Mutational analysis of a minibinder against a Flavobacteriaceae DUF3592 domain-containing protein

Target sequence: MDIKQIISFIKKYYWIAMIPVAIFAFISLEEEKKDIDQNKSITYGVVKRSRPIAKQFSKRHYDYDFYVDGQRFSGSSIGWLSDDIDQGNYYVVEYSIKNPEHSRMDFEIQYSPVVQTNELGKKDTTYIRASEMKMNIPEEYRSRIENLKIDAEMEN

Starting binder sequence: NKEEKEEEAIMALIMFLISLAQFLFVKYAYKKFRKDVEEKGEKTREDKEFDERYKYLLKITLAFVIITFYQFIIAVIKALQ

The two are predicted to dock like this:
Amino acid sequence: MDIKQIISFIKKYYWIAMIPVAIFAFISLEEEKKDIDQNKSITYGVVKRSRPIAKQFSKRHYDYDFYVDGQRFSGSSIGWLSDDIDQGNYYVVEYSIKNPEHSRMDFEIQYSPVVQTNELGKKDTTYIRASEMKMNIPEEYRSRIENLKIDAEMEN
Amino acid sequence: NKEEKEEEAIMALIMFLISLAQFLFVKYAYKKFRKDVEEKGEKTREDKEFDERYKYLLKITLAFVIITFYQFIIAVIKALQ
Repeated sequence: MDIKQIISFIKKYYWIAMIPVAIFAFISLEEEKKDIDQNKSITYGVVKRSRPIAKQFSKRHYDYDFYVDGQRFSGSSIGWLSDDIDQGNYYVVEYSIKNPEHSRMDFEIQYSPVVQTNELGKKDTTYIRASEMKMNIPEEYRSRIENLKIDAEMEN
Repeated sequence: NKEEKEEEAIMALIMFLISLAQFLFVKYAYKKFRKDVEEKGEKTREDKEFDERYKYLLKITLAFVIITFYQFIIAVIKALQ
């Protein structure tokens, strides 16, 4: 087989070599999904920014941060513009306890952090649904919650 | 040249077999994915998205099998005449 035959063969069939790369990339994404599904733990994360998706105007990438044992992790998930997703809002993050770099955010229900002092005198953060926050939080705590949202937005 | 046509037919056969192997692998991976979803007992939004992506990948790999098979048949016909 001479060089001209080799070049002709490559030009004719080079696109087949790209398919295994695409298959490998897709299987890797499914393995990440499986890792989250099989080793699932939940926490709450804050939306830091949004980015457009090419040729999709009804959806955006939403970048978020969350904490696991004091360590900060970041992720990105696709959400609909109709879901009213704002910077500084908190939502559930599902992550792999084995590898928290694998994560996804669920935008169905917005949460709000509540900072309380426990019996040991340490501040402890819990999360309640944002709808319940408006009904149950004394005015002074509302100011604290608003400041936490502002801080999350400023970190963007 | 008959020798060159026979070489081209052999190469087309190899490409077809590679395409077929890729399609069968994706088909197997999709079958396993569907089994895993059924064992879980519920189908999430992420499961629906991956199901659609698998179907699309199957269509693409099948199209390549058809294309390489067509090219192989043409190469065989040329080698016989």

The target is a DUF3592 domain-containing protein from Flavobacteriaceae, possibly represented here by a single domain. The site is mostly helical. A hydrophobic stretch runs from target Phe9 through Tyr13, Trp15, Ile16, Ile19 and Ile23 to Phe26 and Ile27, then gives way to a charged patch of Glu30, Glu31, Lys33, Lys34 and Asp37. The 81-residue binder lays two helices along this surface. All structures and effects described here come from computational prediction, and binding has not been measured. Each mutant is made from and compared with the working design, the best sequence so far, which at first is the starting binder.

The first mutant changes binder Ile18 to Ala and Asp47 to Phe, and is far inferior by the score. Ile18, in the first helix, has no steady target contact, while Asp47, in the second, forms a salt bridge with target Lys33 close to target Asp37. The mutant cannot be placed reliably on the target. An aromatic ring may be a poor substitute for a carboxylate among these charges, but the two mutations are not separated.

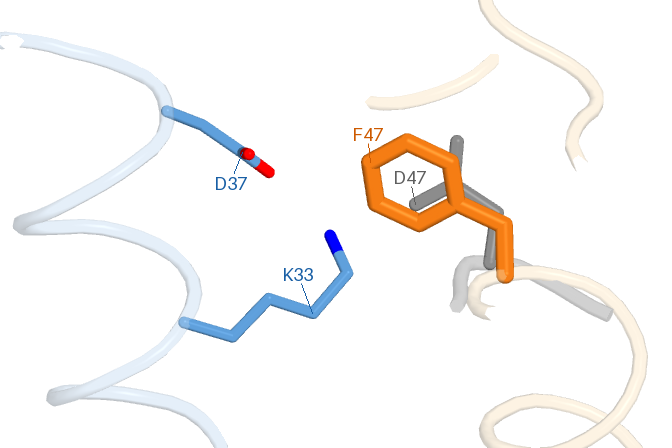
Binder Asp47 to Phe, overlaid on the earlier pose near target Lys33 and Asp37, with the old side chain gray, the new one orange and target residues blue. In every panel, a dashed line is a polar contact in that particular model; the description keeps to bonds found in a majority of the models.

Mutating binder Phe50 to Tyr decreases predicted affinity. Phe50, in the second helix, rests against target Phe26, Leu29, Glu30 and Lys33, where the hydrophobic stretch meets the charged patch. With Tyr the binding mode becomes uncertain. Only a hydroxyl is added, which suggests that this niche lacks either the room or a hydrogen-bonding partner for it.

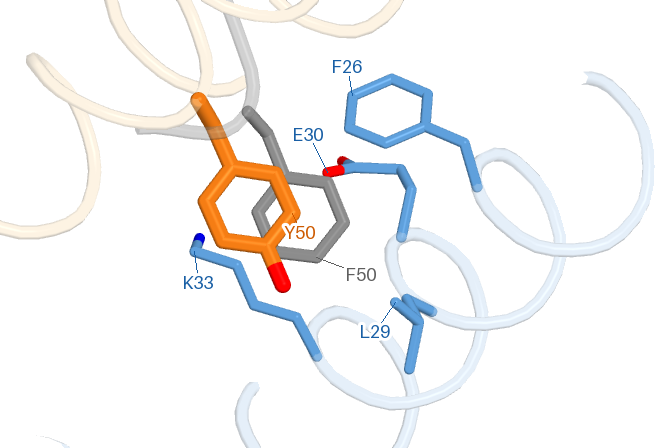
Binder Phe50 to Tyr, with target Phe26, Leu29, Glu30 and Lys33.

With binder Ala29 to Arg, predicted affinity increases greatly. Ala29, in the first helix, only grazes target Ile27. Arg lies against Ile27 and forms salt bridges with target Glu30 and Glu31, although it also approaches the like charge of target Lys34. The gain plausibly comes from a larger polar side chain that both covers Ile27 and suits its acidic neighbors. Arg29 enters the working design.

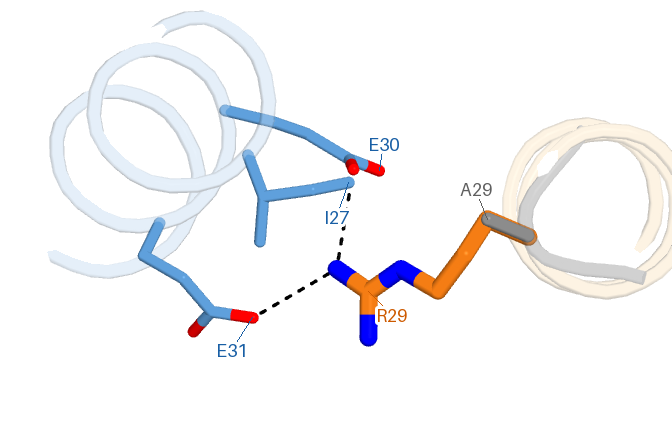
Binder Ala29 to Arg, with target Ile27, Glu30 and Glu31.

Binder Arg29 to Glu, combined with Phe33 to Tyr, is far inferior by the score. Glu29 still meets target Ile27 but loses the salt bridges, and Tyr33 settles against target Glu30, which Phe33 only brushes. The hydrogen bond from binder Tyr54 to target Glu30 and the salt bridge from binder Glu46 to target Arg104 also disappear. A negative charge facing the target glutamates is a likely cause.

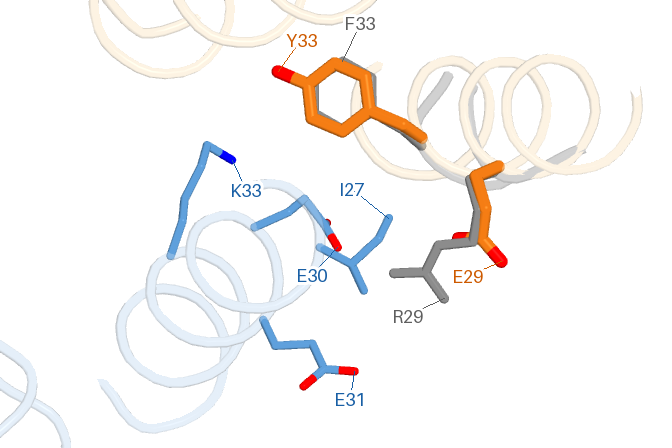
Binder Arg29 to Glu and Phe33 to Tyr, with target Ile27, Glu30, Glu31 and Lys33.

When binder Phe50 is changed to Glu, predicted affinity decreases sharply. No dependable model of the complex results. The mutation removes the ring that covers target Phe26 and Leu29 and would put a carboxylate near target Glu30. Together with the Tyr mutant, this suggests that the position needs a nonpolar side chain.

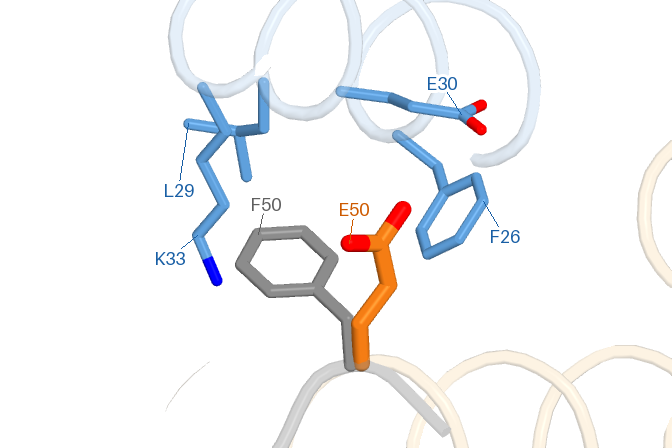
Binder Phe50 to Glu, with target Phe26, Leu29, Glu30 and Lys33.

Binder Phe33 to Tyr alone leaves the score about the same. Glancing contacts with target Glu30 and Lys33 become a fuller contact with Glu30, and binder Lys40 gains a salt bridge to target Asp37, without net benefit. Phe33 stays. Because Tyr33 is neutral by itself, the loss in the earlier double mutant points to Glu29.

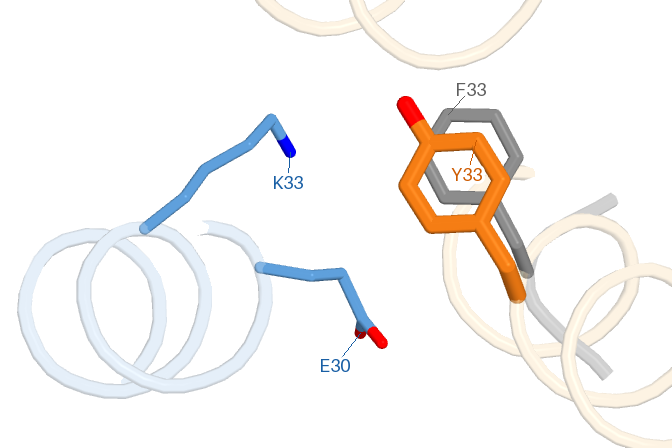
Binder Phe33 to Tyr, with target Glu30 and Lys33.

Changing binder Thr68 to Trp has little effect on predicted affinity. Thr68, in the second helix, contacts target Trp15 and Ile16, whereas the much larger indole only skims target Tyr13 and Ile16. Binder Met15 and Gln22 also lose some packing. The extra bulk does not appear to fit the surface more closely, and Thr68 is retained.

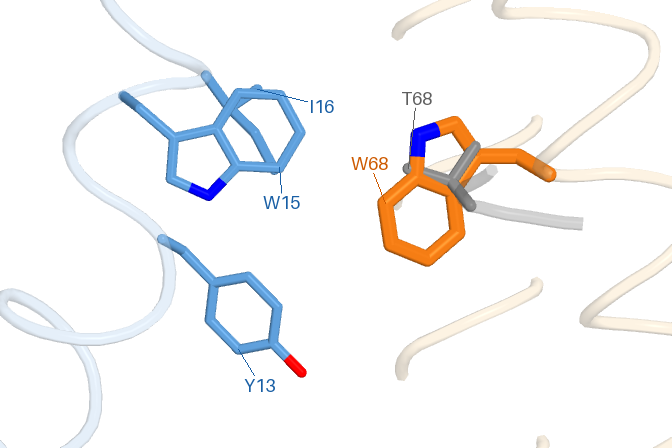
Binder Thr68 to Trp, with target Tyr13, Trp15 and Ile16.

Binder Gln22 to Met is equivalent by the score. Both side chains reach from the first helix to target Ile19, Pro20 and Ile23. Although these partners are hydrophobic, the similar length of Gln and Met may matter more here than their polarity. The working design keeps Gln22.

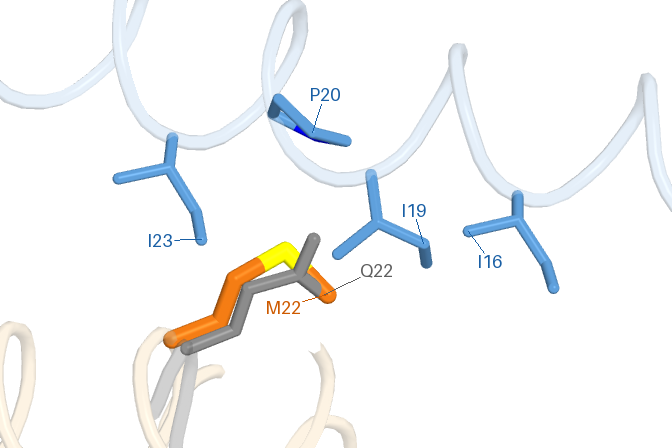
Binder Gln22 to Met, with target Ile16, Ile19, Pro20 and Ile23.

With binder Met15 to Phe, predicted affinity is essentially unchanged. Met15, in the first helix, lies among target Phe9, Tyr13 and Ile16. The ring keeps Tyr13 and Ile16 but loses Phe9, and binder Gln22 parts from target Ile19. Either hydrophobic residue seems acceptable, and Met15 remains.

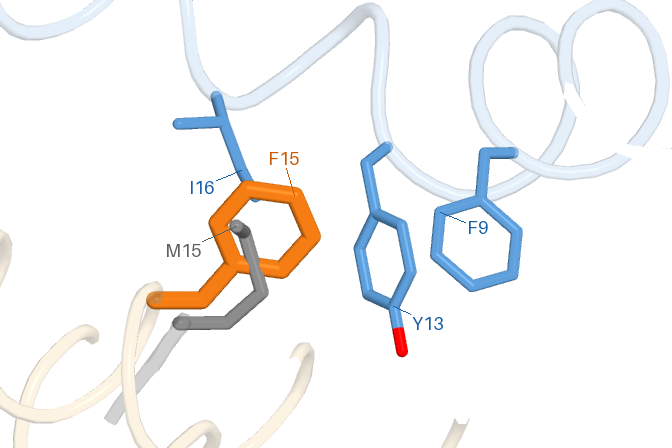
Binder Met15 to Phe, with target Phe9, Tyr13 and Ile16.

Binder Ala12 to Leu, together with Asp47 to Tyr, greatly decreases predicted affinity. In the working design, Ala12 lightly touches target Tyr13 from the first helix and Asp47 pairs with target Lys33. The mutant has no well-defined placement. An aromatic residue at position 47 again accompanies a large loss, consistent with a role for the salt bridge, but crowding by Leu12 cannot be excluded.

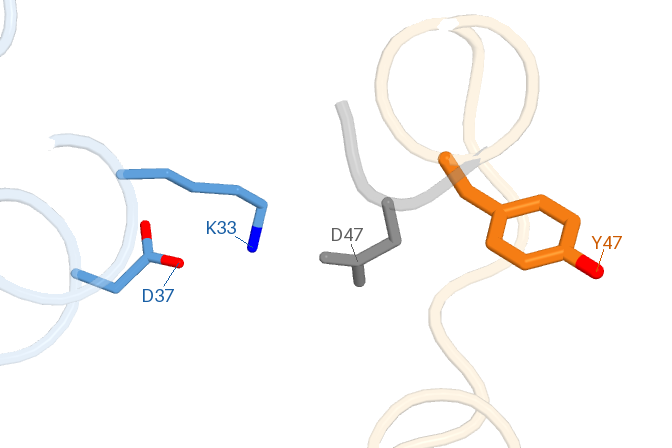
Binder Asp47 to Tyr, with target Lys33 and Asp37.

The binder Tyr54 to Leu mutant is markedly inferior by the score. Tyr54, one helical turn from Phe50, lies against target Phe26 and Glu30 and hydrogen bonds to the latter. Leu hardly reaches Phe26, and binder Arg29 loses target Ile27 and Glu31. New contacts from binder Arg45 to target Trp80 and Asp83 do not compensate. Tyr probably suits this boundary by offering a ring to the nonpolar side and a hydroxyl to the charged side.

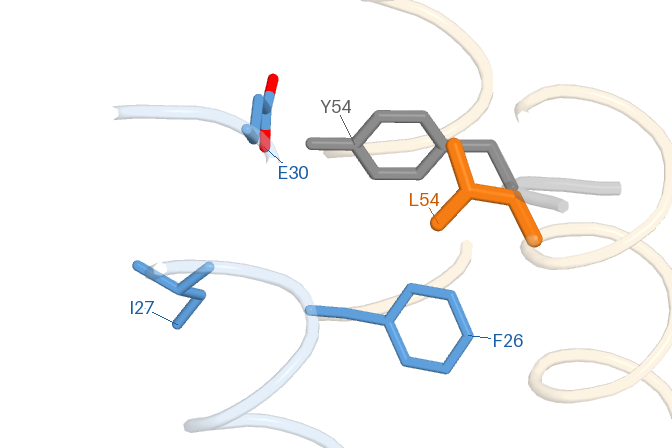
Binder Tyr54 to Leu, with target Phe26, Ile27 and Glu30.

On mutation of binder Val26 to Ile and Arg29 to Val, predicted affinity decreases steeply. Val26 normally contacts target Ile23, and Arg29 spans target Ile27, Glu30 and Glu31, but the mutant's contacts cannot be assigned with confidence. A short, nonpolar Val may be ill suited to the acidic patch, although Ile26 could also contribute.

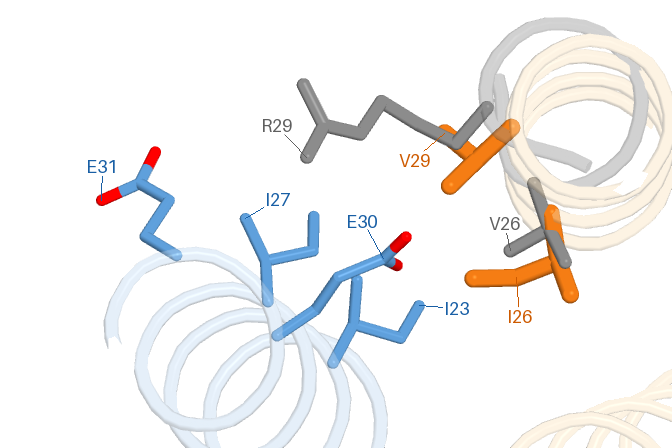
Binder Arg29 to Val and Val26 to Ile, with target Ile23, Ile27, Glu30 and Glu31.

Binder Arg53 to Phe scores level with the working design and is not adopted. Either side chain leans from the second helix onto target Phe26, and in the mutant binder Glu7 gains a distant hydrogen bond to target Gln5. Exchanging a charge for a ring at this position brings no evident advantage.

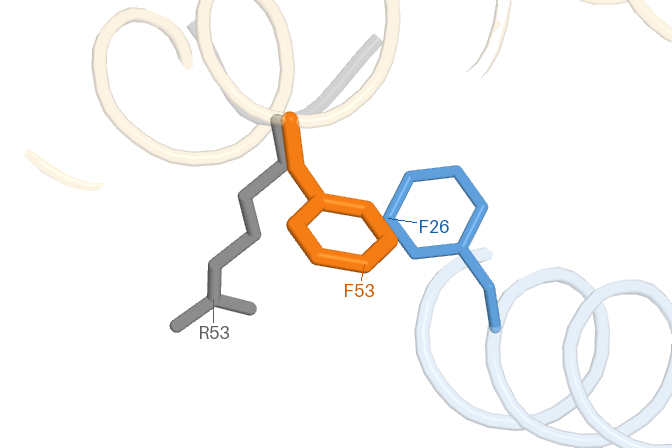
Binder Arg53 to Phe, with target Phe26.

Binder Arg53 to Gly is superior by the score. Gly keeps only a marginal contact with target Phe26, so the contacts do not explain the gain, and Gly usually destabilizes helices. Since Phe also removes the charge and is neutral, relief of bulk is one tentative explanation. Gly53 is carried forward alongside Arg29.

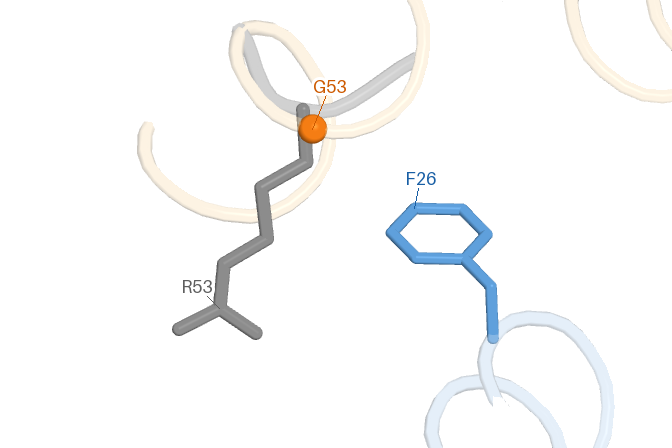
Binder Arg53 to Gly, with target Phe26.

After mutation of binder Glu46 to Gln, predicted affinity holds steady. Glu46, early in the second helix, contacts target Lys33 and forms a salt bridge with target Arg104, a strand residue. Gln touches both without the salt bridge, which therefore seems to contribute little. The mutation is not kept.

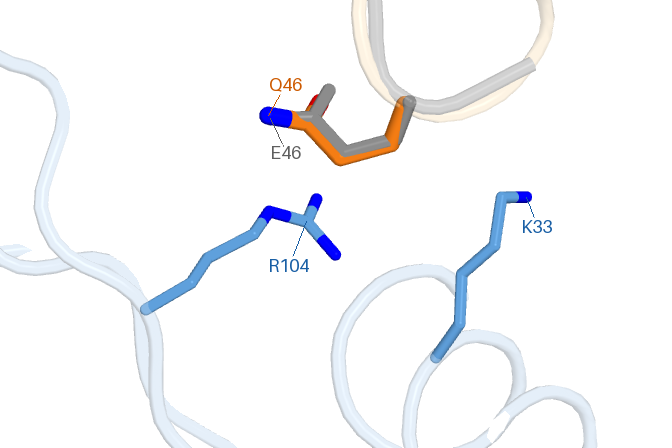
Binder Glu46 to Gln, with target Lys33 and Arg104.

Combining binder Glu46 to Asn with Phe64 to Thr increases predicted affinity. Asn46 replaces the salt bridge with hydrogen bonds to target Lys33 and Arg104. Farther along the second helix, Thr64 keeps the contact that Phe64 makes with target Trp15 but gives up target Ile19. Binder Glu7 also gains a hydrogen bond to target Gln5, and binder Arg45 a salt bridge to target Asp83. The new polar contacts may account for the gain, but neither mutation can be credited alone. Both enter the working design.

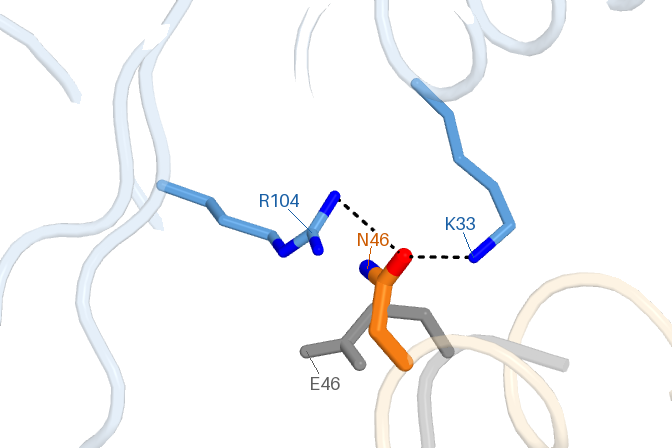
Binder Glu46 to Asn, with target Lys33 and Arg104.

Binder Thr64 to Ala makes no appreciable difference to the score. Ala still touches target Trp15, while binder Ile60 and Thr68 pick up contacts with target Ile19 and Trp15, respectively. Neighboring residues can apparently cover this surface when position 64 is small. Thr64 is retained.

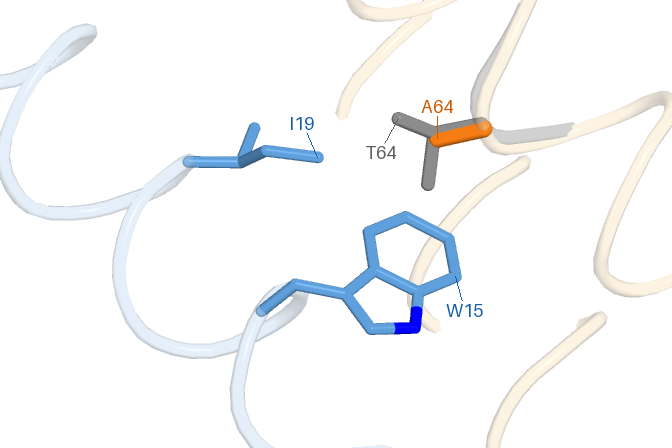
Binder Thr64 to Ala, with target Trp15 and Ile19.

Changing binder Arg29 to His leaves predicted affinity about the same. His keeps the contact with target Ile27, but loses both the salt bridges to target Glu30 and Glu31 and the like-charge approach to target Lys34. The salt bridges thus appear dispensable, and covering Ile27 with a polar, nonacidic side chain may be enough. Arg29 stays.

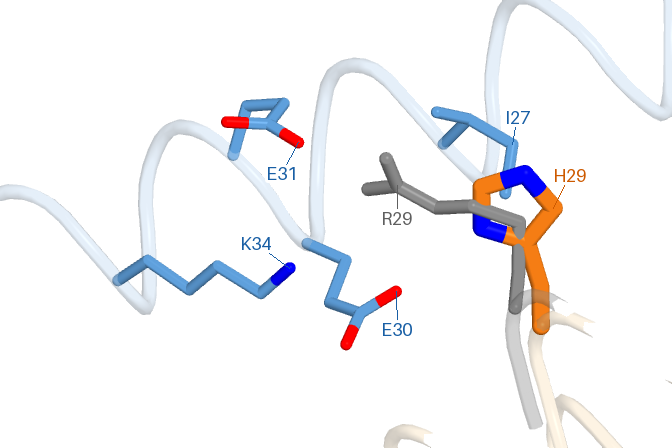
Binder Arg29 to His, with target Ile27, Glu30, Glu31 and Lys34.

The best design of the series carries Ala29 to Arg, Glu46 to Asn, Arg53 to Gly and Phe64 to Thr. It is far superior to the starting binder by the score, and its interface is predicted with confidence.

Final binder sequence: NKEEKEEEAIMALIMFLISLAQFLFVKYRYKKFRKDVEEKGEKTRNDKEFDEGYKYLLKITLATVIITFYQFIIAVIKALQ

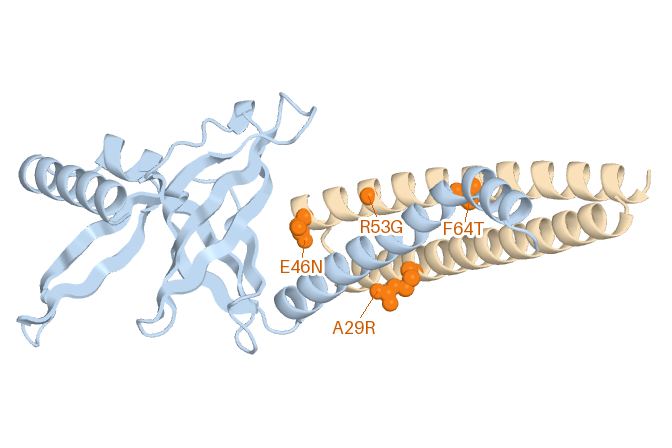
The final complex, with the target pale blue, the binder pale orange and the side chains that differ from the start as orange spheres.

The predictions favor a binder anchored where the target's hydrophobic stretch meets its charged patch. Binder Phe50 supplies a nonpolar ring against target Phe26 and Leu29, and binder Tyr54 both covers Phe26 and hydrogen bonds to target Glu30. Binder position 29 prefers Arg or His, which reach target Ile27 and are compatible with the nearby glutamates. Binder Asp47 is probably worth keeping opposite target Lys33, although the evidence comes only from double mutants. The predictions also favor Gly at binder position 53 and the pairing of Asn46 with Thr64, where Ala serves equally well.

Along the hydrophobic stretch, binder positions 15, 22 and 68 tolerate the larger or less polar residues tried but gain nothing from them. The binder changes to avoid, on these predictions, are a hydroxyl or an acid at position 50, Leu at 54, Ala or an acid at 29 and, less certainly, Val at 29 or an aromatic residue at 47.